User: How does a small protein grip an exposed strand edge, where backbone hydrogen-bonding groups lie among acidic and nonpolar side chains? The target is a peptidase S26 domain-containing protein from Paracoccaceae, and the design is a 70-residue minibinder.

Target: MAERKKKTIHDFSWRFGVKLVAMIAALGGTAAYASARYTIGLDTQEHRCLDEWIYVIDTWKKPTADDVQRFDYVAVALTAEQTPANAKWRPGHVMVKRAVATDPGDQVEITREGINFSHGEEIWAHGTALEAAEMIGSTPEAFEREFQLAEGELFLMGDKVNSYDGRYYGPVREEQIVGTVLWAW

Starting design: SLDNYYFDIRVKKTPNGLLLSFIDGEGNFQEYLFPDADSLIDFMKNDPRMKEIEGIDERLFRKIEELARR

A model of the two together, with the target as the first chain:
């Protein structure tokens, strides 16, 4: 037997201390990396716009419109022109919305009865009304219109009827996308 | 991302007819095939699950009829 010198409390403390410091550095480095790459968005507003509460957003790689699949959540920054004058938020505020139309040539028809979309031999519809029109100081009639989605555009909607979204400010440009949603729950 | 479909109604023209897809009040995906626009619209007007879906109106019916004629 090596009458192995049993590790003294001092020896354990030193080796344990070095391992502890290394572990804390690794955990700290991992946390710094994650904080630099990912953001958590919460949809906890009194008038929630989305069905999910928590969104993990990858902000490291800037997506294009082609990277967004129909019905994905996306994080976007609205322009000053897209922000109502009586908004509680500043222009450039980042919002998470659902991309309901994503392909060039998608037709969008907005009415007080609902929102209709078509492309080729497919129609899809959502029965949301223009309830946010009066909240932003306008009327539903001002937003009843039809248009076709252009290259690099996305049409965004919240999940709730009172969402301020593309029904009012129109399509967003892909340059306004600040990140992709990796997870939502 | 979610697995949820974000639409109340989808109609697609196929070689075999008009395919109606919708999410019912229990959250279940439903899909039915109709031979023509008249039968599809009649289903949409009379099925109790359709009464819970907003946005089913004459504008949608006209689009379905136009789709069927193509």
């Amino acid at each position: 037997m090596a009458e192995r010198k049993k590790k003294t409390i001092h020896d354990f403390s030193w080796r344990f201390g070095v391992k502890l410091v290394a572990m804390i550095a690794a955990l700290g480095g991992t946390a710094a990396y994650a904080s630099a790459r990912y953001t958590i968005g919460l949809d906890t507003q009194e008038h929630r716009c989305l069905d999910e509460w928590i969104y993990v957003i990858d902000t490291w790689k800037k997506p294009t419109a082609d990277d967004v699949q129909r019905f994905d959540y996306v994080a976007v920054a609205l322009t000053a022109e897209q922000t109502p004058a009586n908004a509680k938020w500043r222009p450039g505020h980042v919002m998470v919305k659902r991309a309901v139309a994503t392909d060039p040539g998608d037709q969008v028809e907005i009415t007080r009865e609902g929102i209709n979309f078509s492309h080729g031999e497919e129609i899809w519809a959502h029965g949301t009304a223009l309830e946010a029109a009066e909240m932003i100081g306008s009327t539903p009639e001002a937003f009843e219109r039809e248009f076709q989605l252009a290259e690099g555009e996305l049409f965004l909607m919240g999940d709730k009827v009172n969402s301020y979204d593309g029904r009012y400010y129109g399509p967003v440009r892909e340059e306004q996308i600040v990140g992709t949603v990796l997870w939502a729950w | 991302s979610l697995d949820n479909y974000y639409f109340d109604i989808r109609v697609k023209k196929t070689p075999n007819g008009l395919l109606l897809s919708f999410i019912d009040g229990e959250g279940n995906f439903q899909e039915y095939l109709f031979p023509d626009a008249d039968s599809l619209i009649d289903f949409m007007k009379n099925d109790p699950r359709m009464k819970e879906i907003e946005g089913i109106d004459e504008r949608l019916f006209r689009k379905i009829e136009e789709l069927a004629r193509r």

Advisor: The binder's first strand pairs with target Glu121, Ile123 and Ala125, while its loops and third helix meet the surrounding surface. Every structure and binding outcome here is computed, not measured.

User: What does D8E do, just before that strand?

Advisor: It ranks level with the start and is not kept. Like aspartate, glutamate lies against target His126 and hydrogen-bonds to the backbone of Gly127, while its own backbone pairs with Ala125.

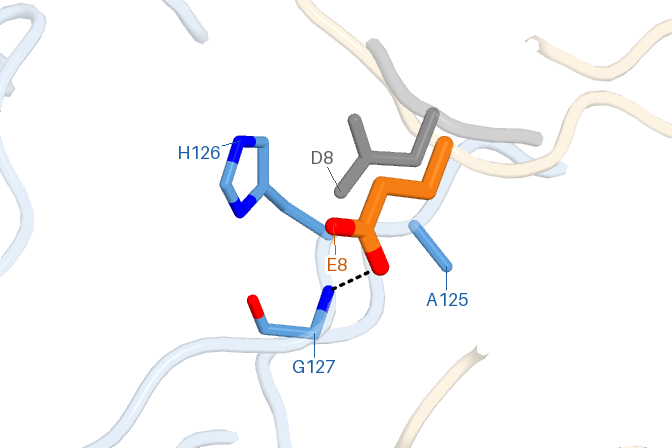
D8E beside target Ala125, His126 and Gly127, with the old side chain gray, the new one orange and target residues blue. Only one of the repeated predictions is pictured each time, with dashes for its possible hydrogen bonds; a bond that most other predictions lack is treated as absent in the text.

User: And the loop substitution E54Y?

Advisor: Predicted binding is about the same. Either side chain rests against target Gly127, and the ring finds no new partner.

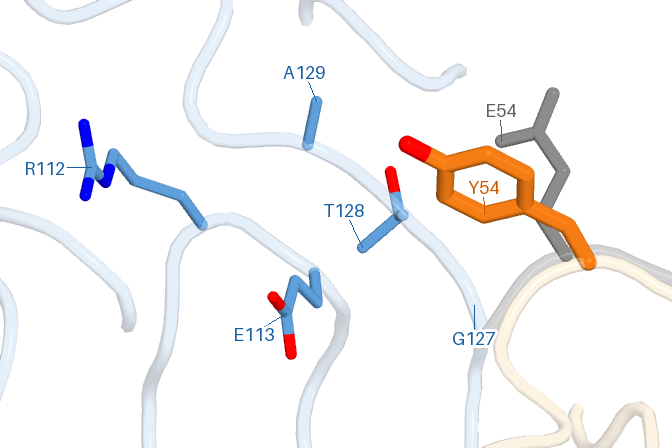
E54Y with target Glu113, Gly127 and Thr128.

User: What about Y6Q, near the amino terminus?

Advisor: The calculation has no clear preference. Glutamine still touches target Phe71 and Arg98 but gives up tyrosine's contacts with Val100, Gly158 and Asp159, suggesting that these contribute little.

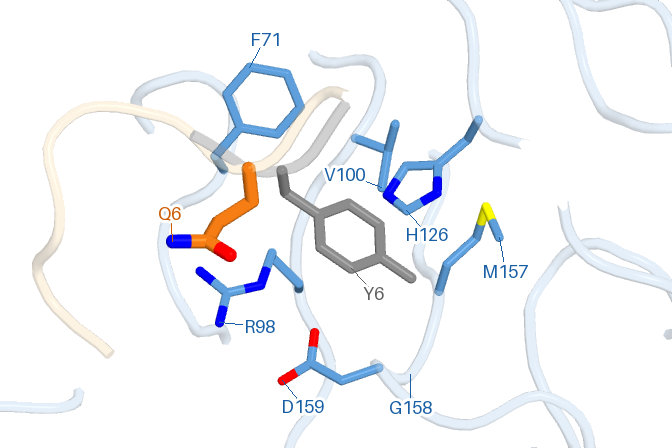
Y6Q among target Phe71, Arg98, Val100, His126 and Asp159.

User: How does I23V fare in the second strand?

Advisor: It ranks about equally. Neither isoleucine nor the smaller valine makes lasting contact with the target.

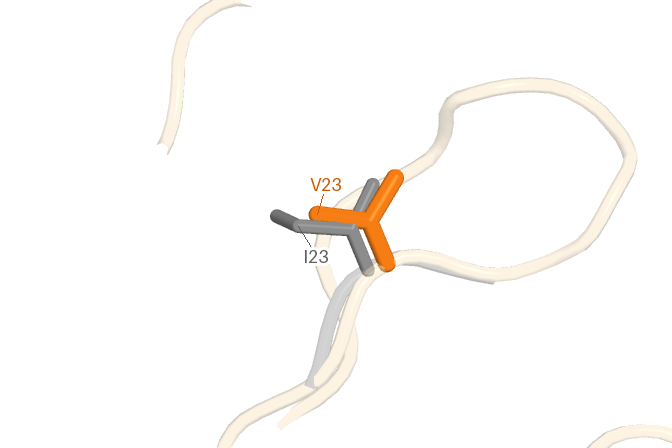
I23V, with no target residue near enough to draw.

User: And L67V, in the third helix?

Advisor: The prediction hardly moves. Valine, though shorter, reaches target Glu121 and Ile123 as leucine does.

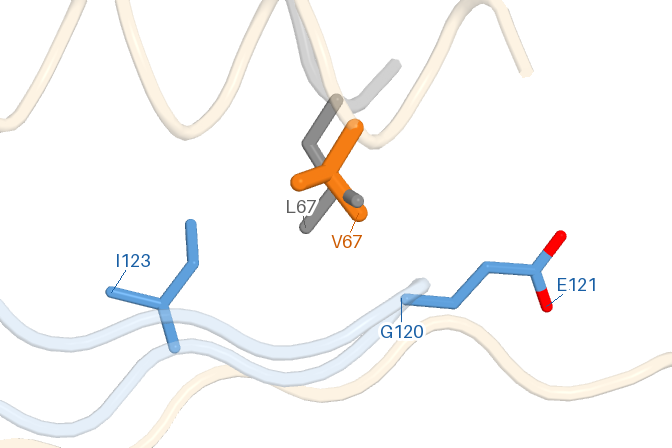
L67V beside target Gly120, Glu121 and Ile123.

User: What happens with K13M in the first strand?

Advisor: It is neither favored nor disfavored, so the start remains the running best. Both residues lean on target Glu121 and pair with its backbone, which apparently requires no positive charge.

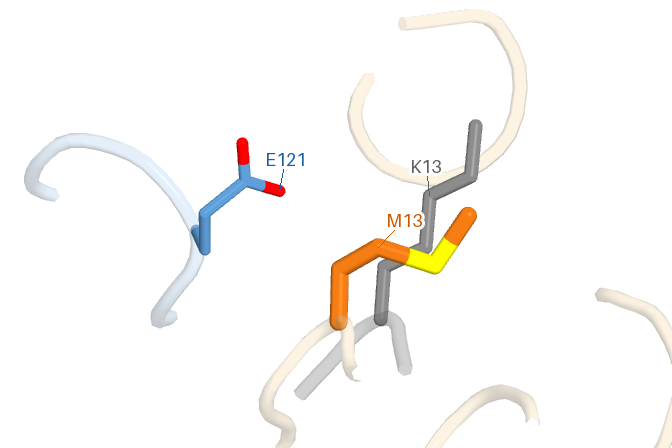
K13M next to target Glu121.

User: And R10Y, in the same strand?

Advisor: It is predicted to bind far more tightly and becomes the running best. Arginine forms a salt bridge with target Glu122 and touches Trp124. Tyrosine instead lies against Glu122 and hydrogen-bonds to it, and binder Lys12 now meets Glu122 too. Tyrosine is less flexible and generally suits strands, so it may steady the paired edge, though the contacts alone do not explain so large a gain.

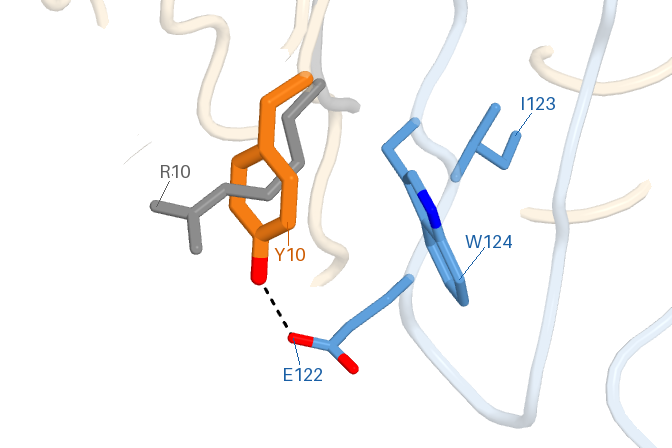
R10Y with target Glu122, Ile123 and Trp124.

User: What comes of a trial combining the loop substitutions D8P/D57T/R70Q?

Advisor: It ranks higher, and all three are carried forward. Proline, lacking an amide hydrogen, loses the backbone bond to target Ala125. The bond to Gly127 goes too, and the ring sits against Phe71 and His126. Threonine removes a negative charge beside target Glu113, while glutamine preserves arginine's hydrogen bond to the Gly120 backbone.

Elsewhere, binder Tyr6 leaves target Phe71 and Arg98, and binder Gly55 loses a backbone bond to Glu113. Reduced repulsion or a stiffer loop may outweigh these losses, but no single substitution can be credited.

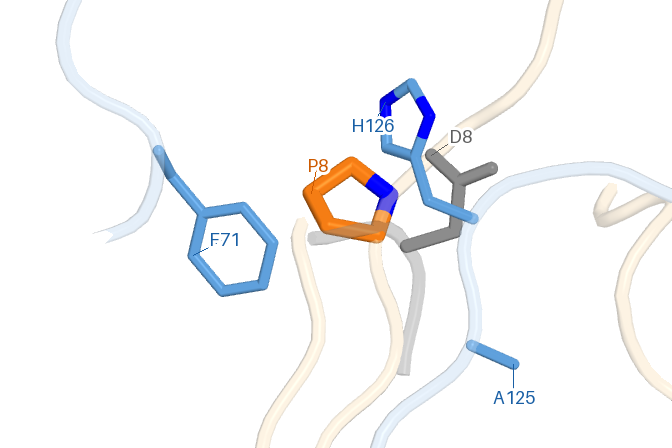
D8P near target Phe71, Ala125 and His126, with the old binder laid onto the new pose.

User: How about Y5H in the opening loop?

Advisor: It roughly ties with the running best and is dropped. Tyrosine contacts target Asp51 and Lys160, whereas histidine only grazes Asp159, so those tyrosine contacts seem dispensable.

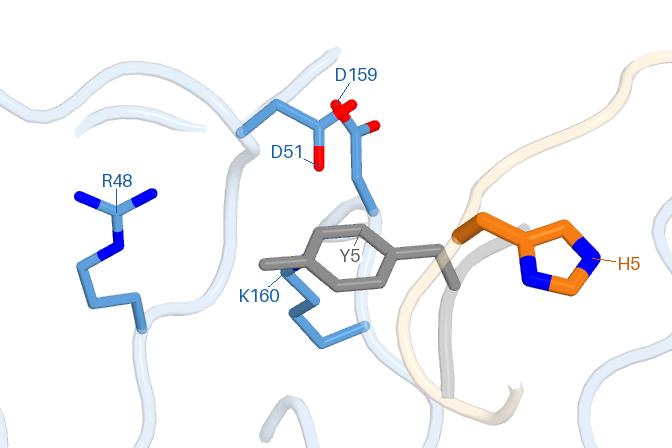
Y5H with target Arg48, Asp51, Asp159 and Lys160.

User: And K63I, in the third helix?

Advisor: This is a better predicted binder and the new running best. Lysine's salt bridge with target Glu109 disappears, but isoleucine keeps the Asn116 contact and adds Ile123. Binder Glu54 also settles against target Gly127 and pairs with its backbone. Covering nonpolar surface plausibly pays more here than an ion pair competing with water.

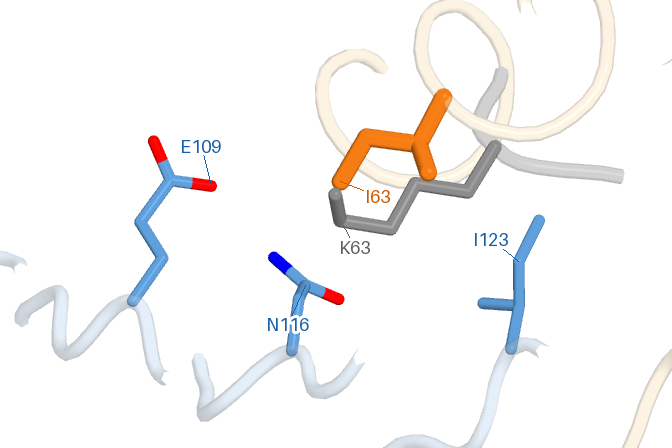
K63I beside target Glu109, Asn116 and Ile123.

User: What does K12E do in the first strand?

Advisor: The rank is essentially unchanged, and lysine stays. Its contact with target Glu122 gives way to two neighboring negative charges. The contacts do not explain why that is tolerated.

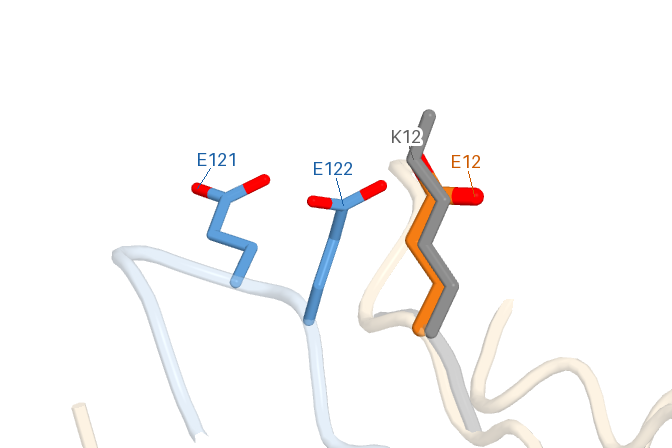
K12E near target Glu121 and Glu122.

User: What about Y10F/L60K/L67A, spanning strand and helix?

Advisor: It is strongly disfavored by the calculation and is not kept. The binder cannot be placed reliably, so its new contacts are unknown. In the running best, binder Tyr10 hydrogen-bonds to target Glu122, Leu60 meets target Ala125, and Leu67 covers target Glu121 and Ile123. The substitutions remove the bonding hydroxyl, put a charge at a nonpolar contact and shrink a packing side chain. Any or all could be responsible.

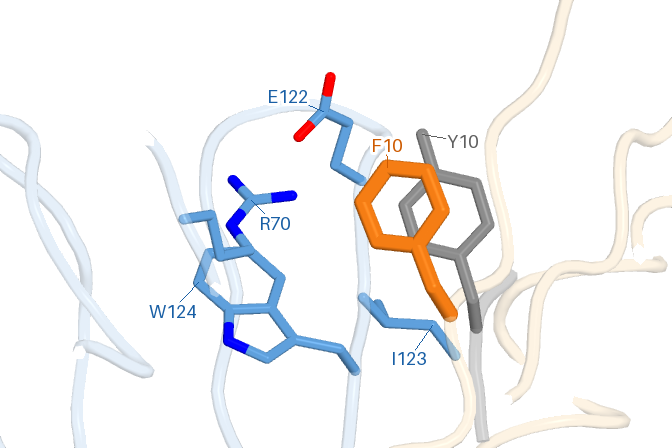
Y10F with target Arg70, Glu122, Ile123 and Trp124.

User: And I63T, in the helix?

Advisor: It is predicted to bind more weakly, so isoleucine stays. Threonine still touches target Ile123 but loses Asn116, and binder Glu54 loses its backbone bond to target Gly127. Since isoleucine outranks both lysine and threonine, this position seems to suit nonpolar bulk.

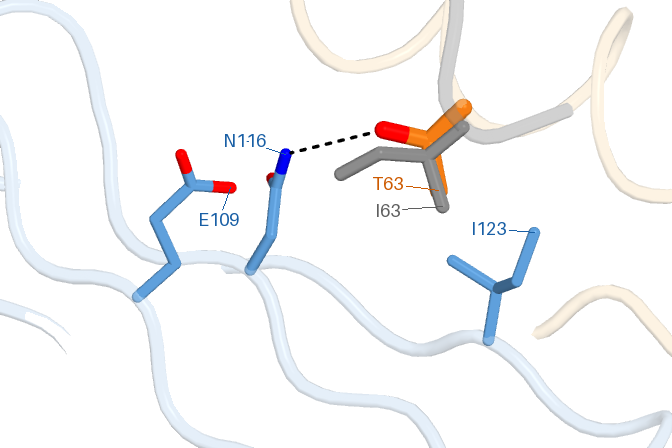
I63T beside target Glu109, Asn116 and Ile123.

User: How does the loop substitution Y6P fare?

Advisor: Predicted binding is much the same, and tyrosine remains. By now it only brushes target His126, so little is lost when proline makes no persistent contact.

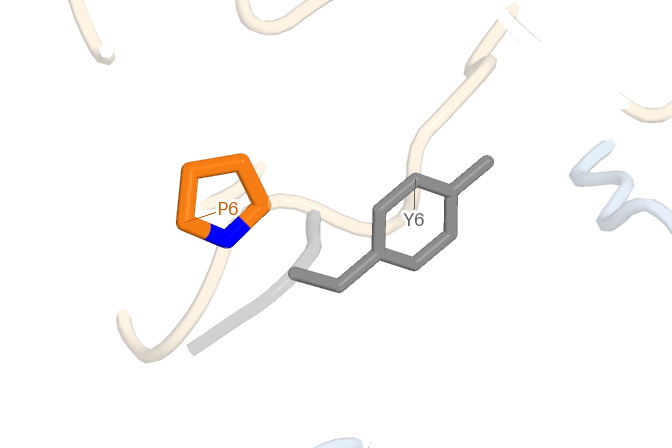
Y6P, with the old binder laid onto the new pose and no target residue near enough to draw.

User: And Q30H, in the third strand?

Advisor: It ranks alongside the running best, which stands. Neither side chain engages the target consistently.

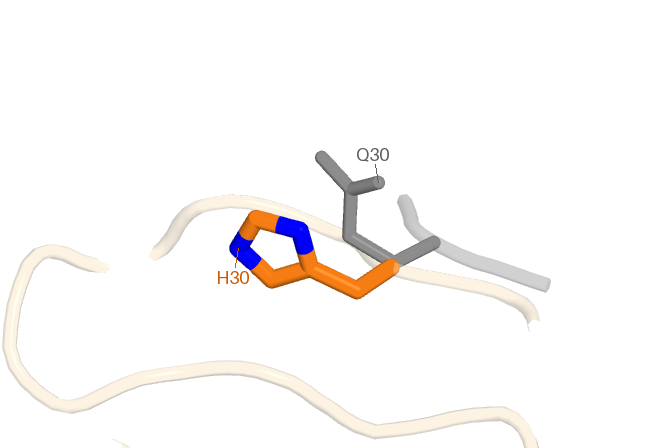
Q30H, with no target residue within drawing range.

User: Which design is best overall?

Advisor: The one carrying D8P/R10Y/D57T/K63I/R70Q, which ranks far higher than the start and has a confidently predicted interface.

Final design: SLDNYYFPIYVKKTPNGLLLSFIDGEGNFQEYLFPDADSLIDFMKNDPRMKEIEGITERLFRIIEELARQ

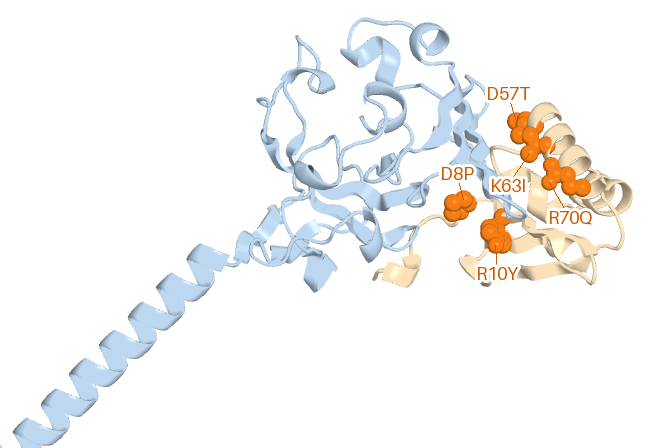
The final complex, with the target pale blue, the binder pale orange and side chains that differ from the start as orange spheres.

User: So what does this target want from a binder?

Advisor: The predictions favor a paired strand with a helix packed alongside. Binder Ile9, Val11 and Lys13 bond through their backbones to target Ala125, Ile123 and Glu121. At position 10, tyrosine hydrogen-bonded to target Glu122 is much preferred to arginine.

On the helix, the favored design sets nonpolar side chains at 60, 63 and 67 against target Ala125, Asn116 and Ile123. Isoleucine is preferred at 63, leucine or valine serves at 67, and binder Arg59 retains a salt bridge to target Glu109. In the loops, binder Phe7 meets target Phe71 and Glu54 meets target Gly127. Pro8, Thr57 and Gln70 are favored as a group, while positions 5 and 6 tolerate the changes tried.

The predictions argue against lysine or a small polar residue at 63, and against removing the Tyr10 hydroxyl while also charging position 60 and trimming 67 to alanine.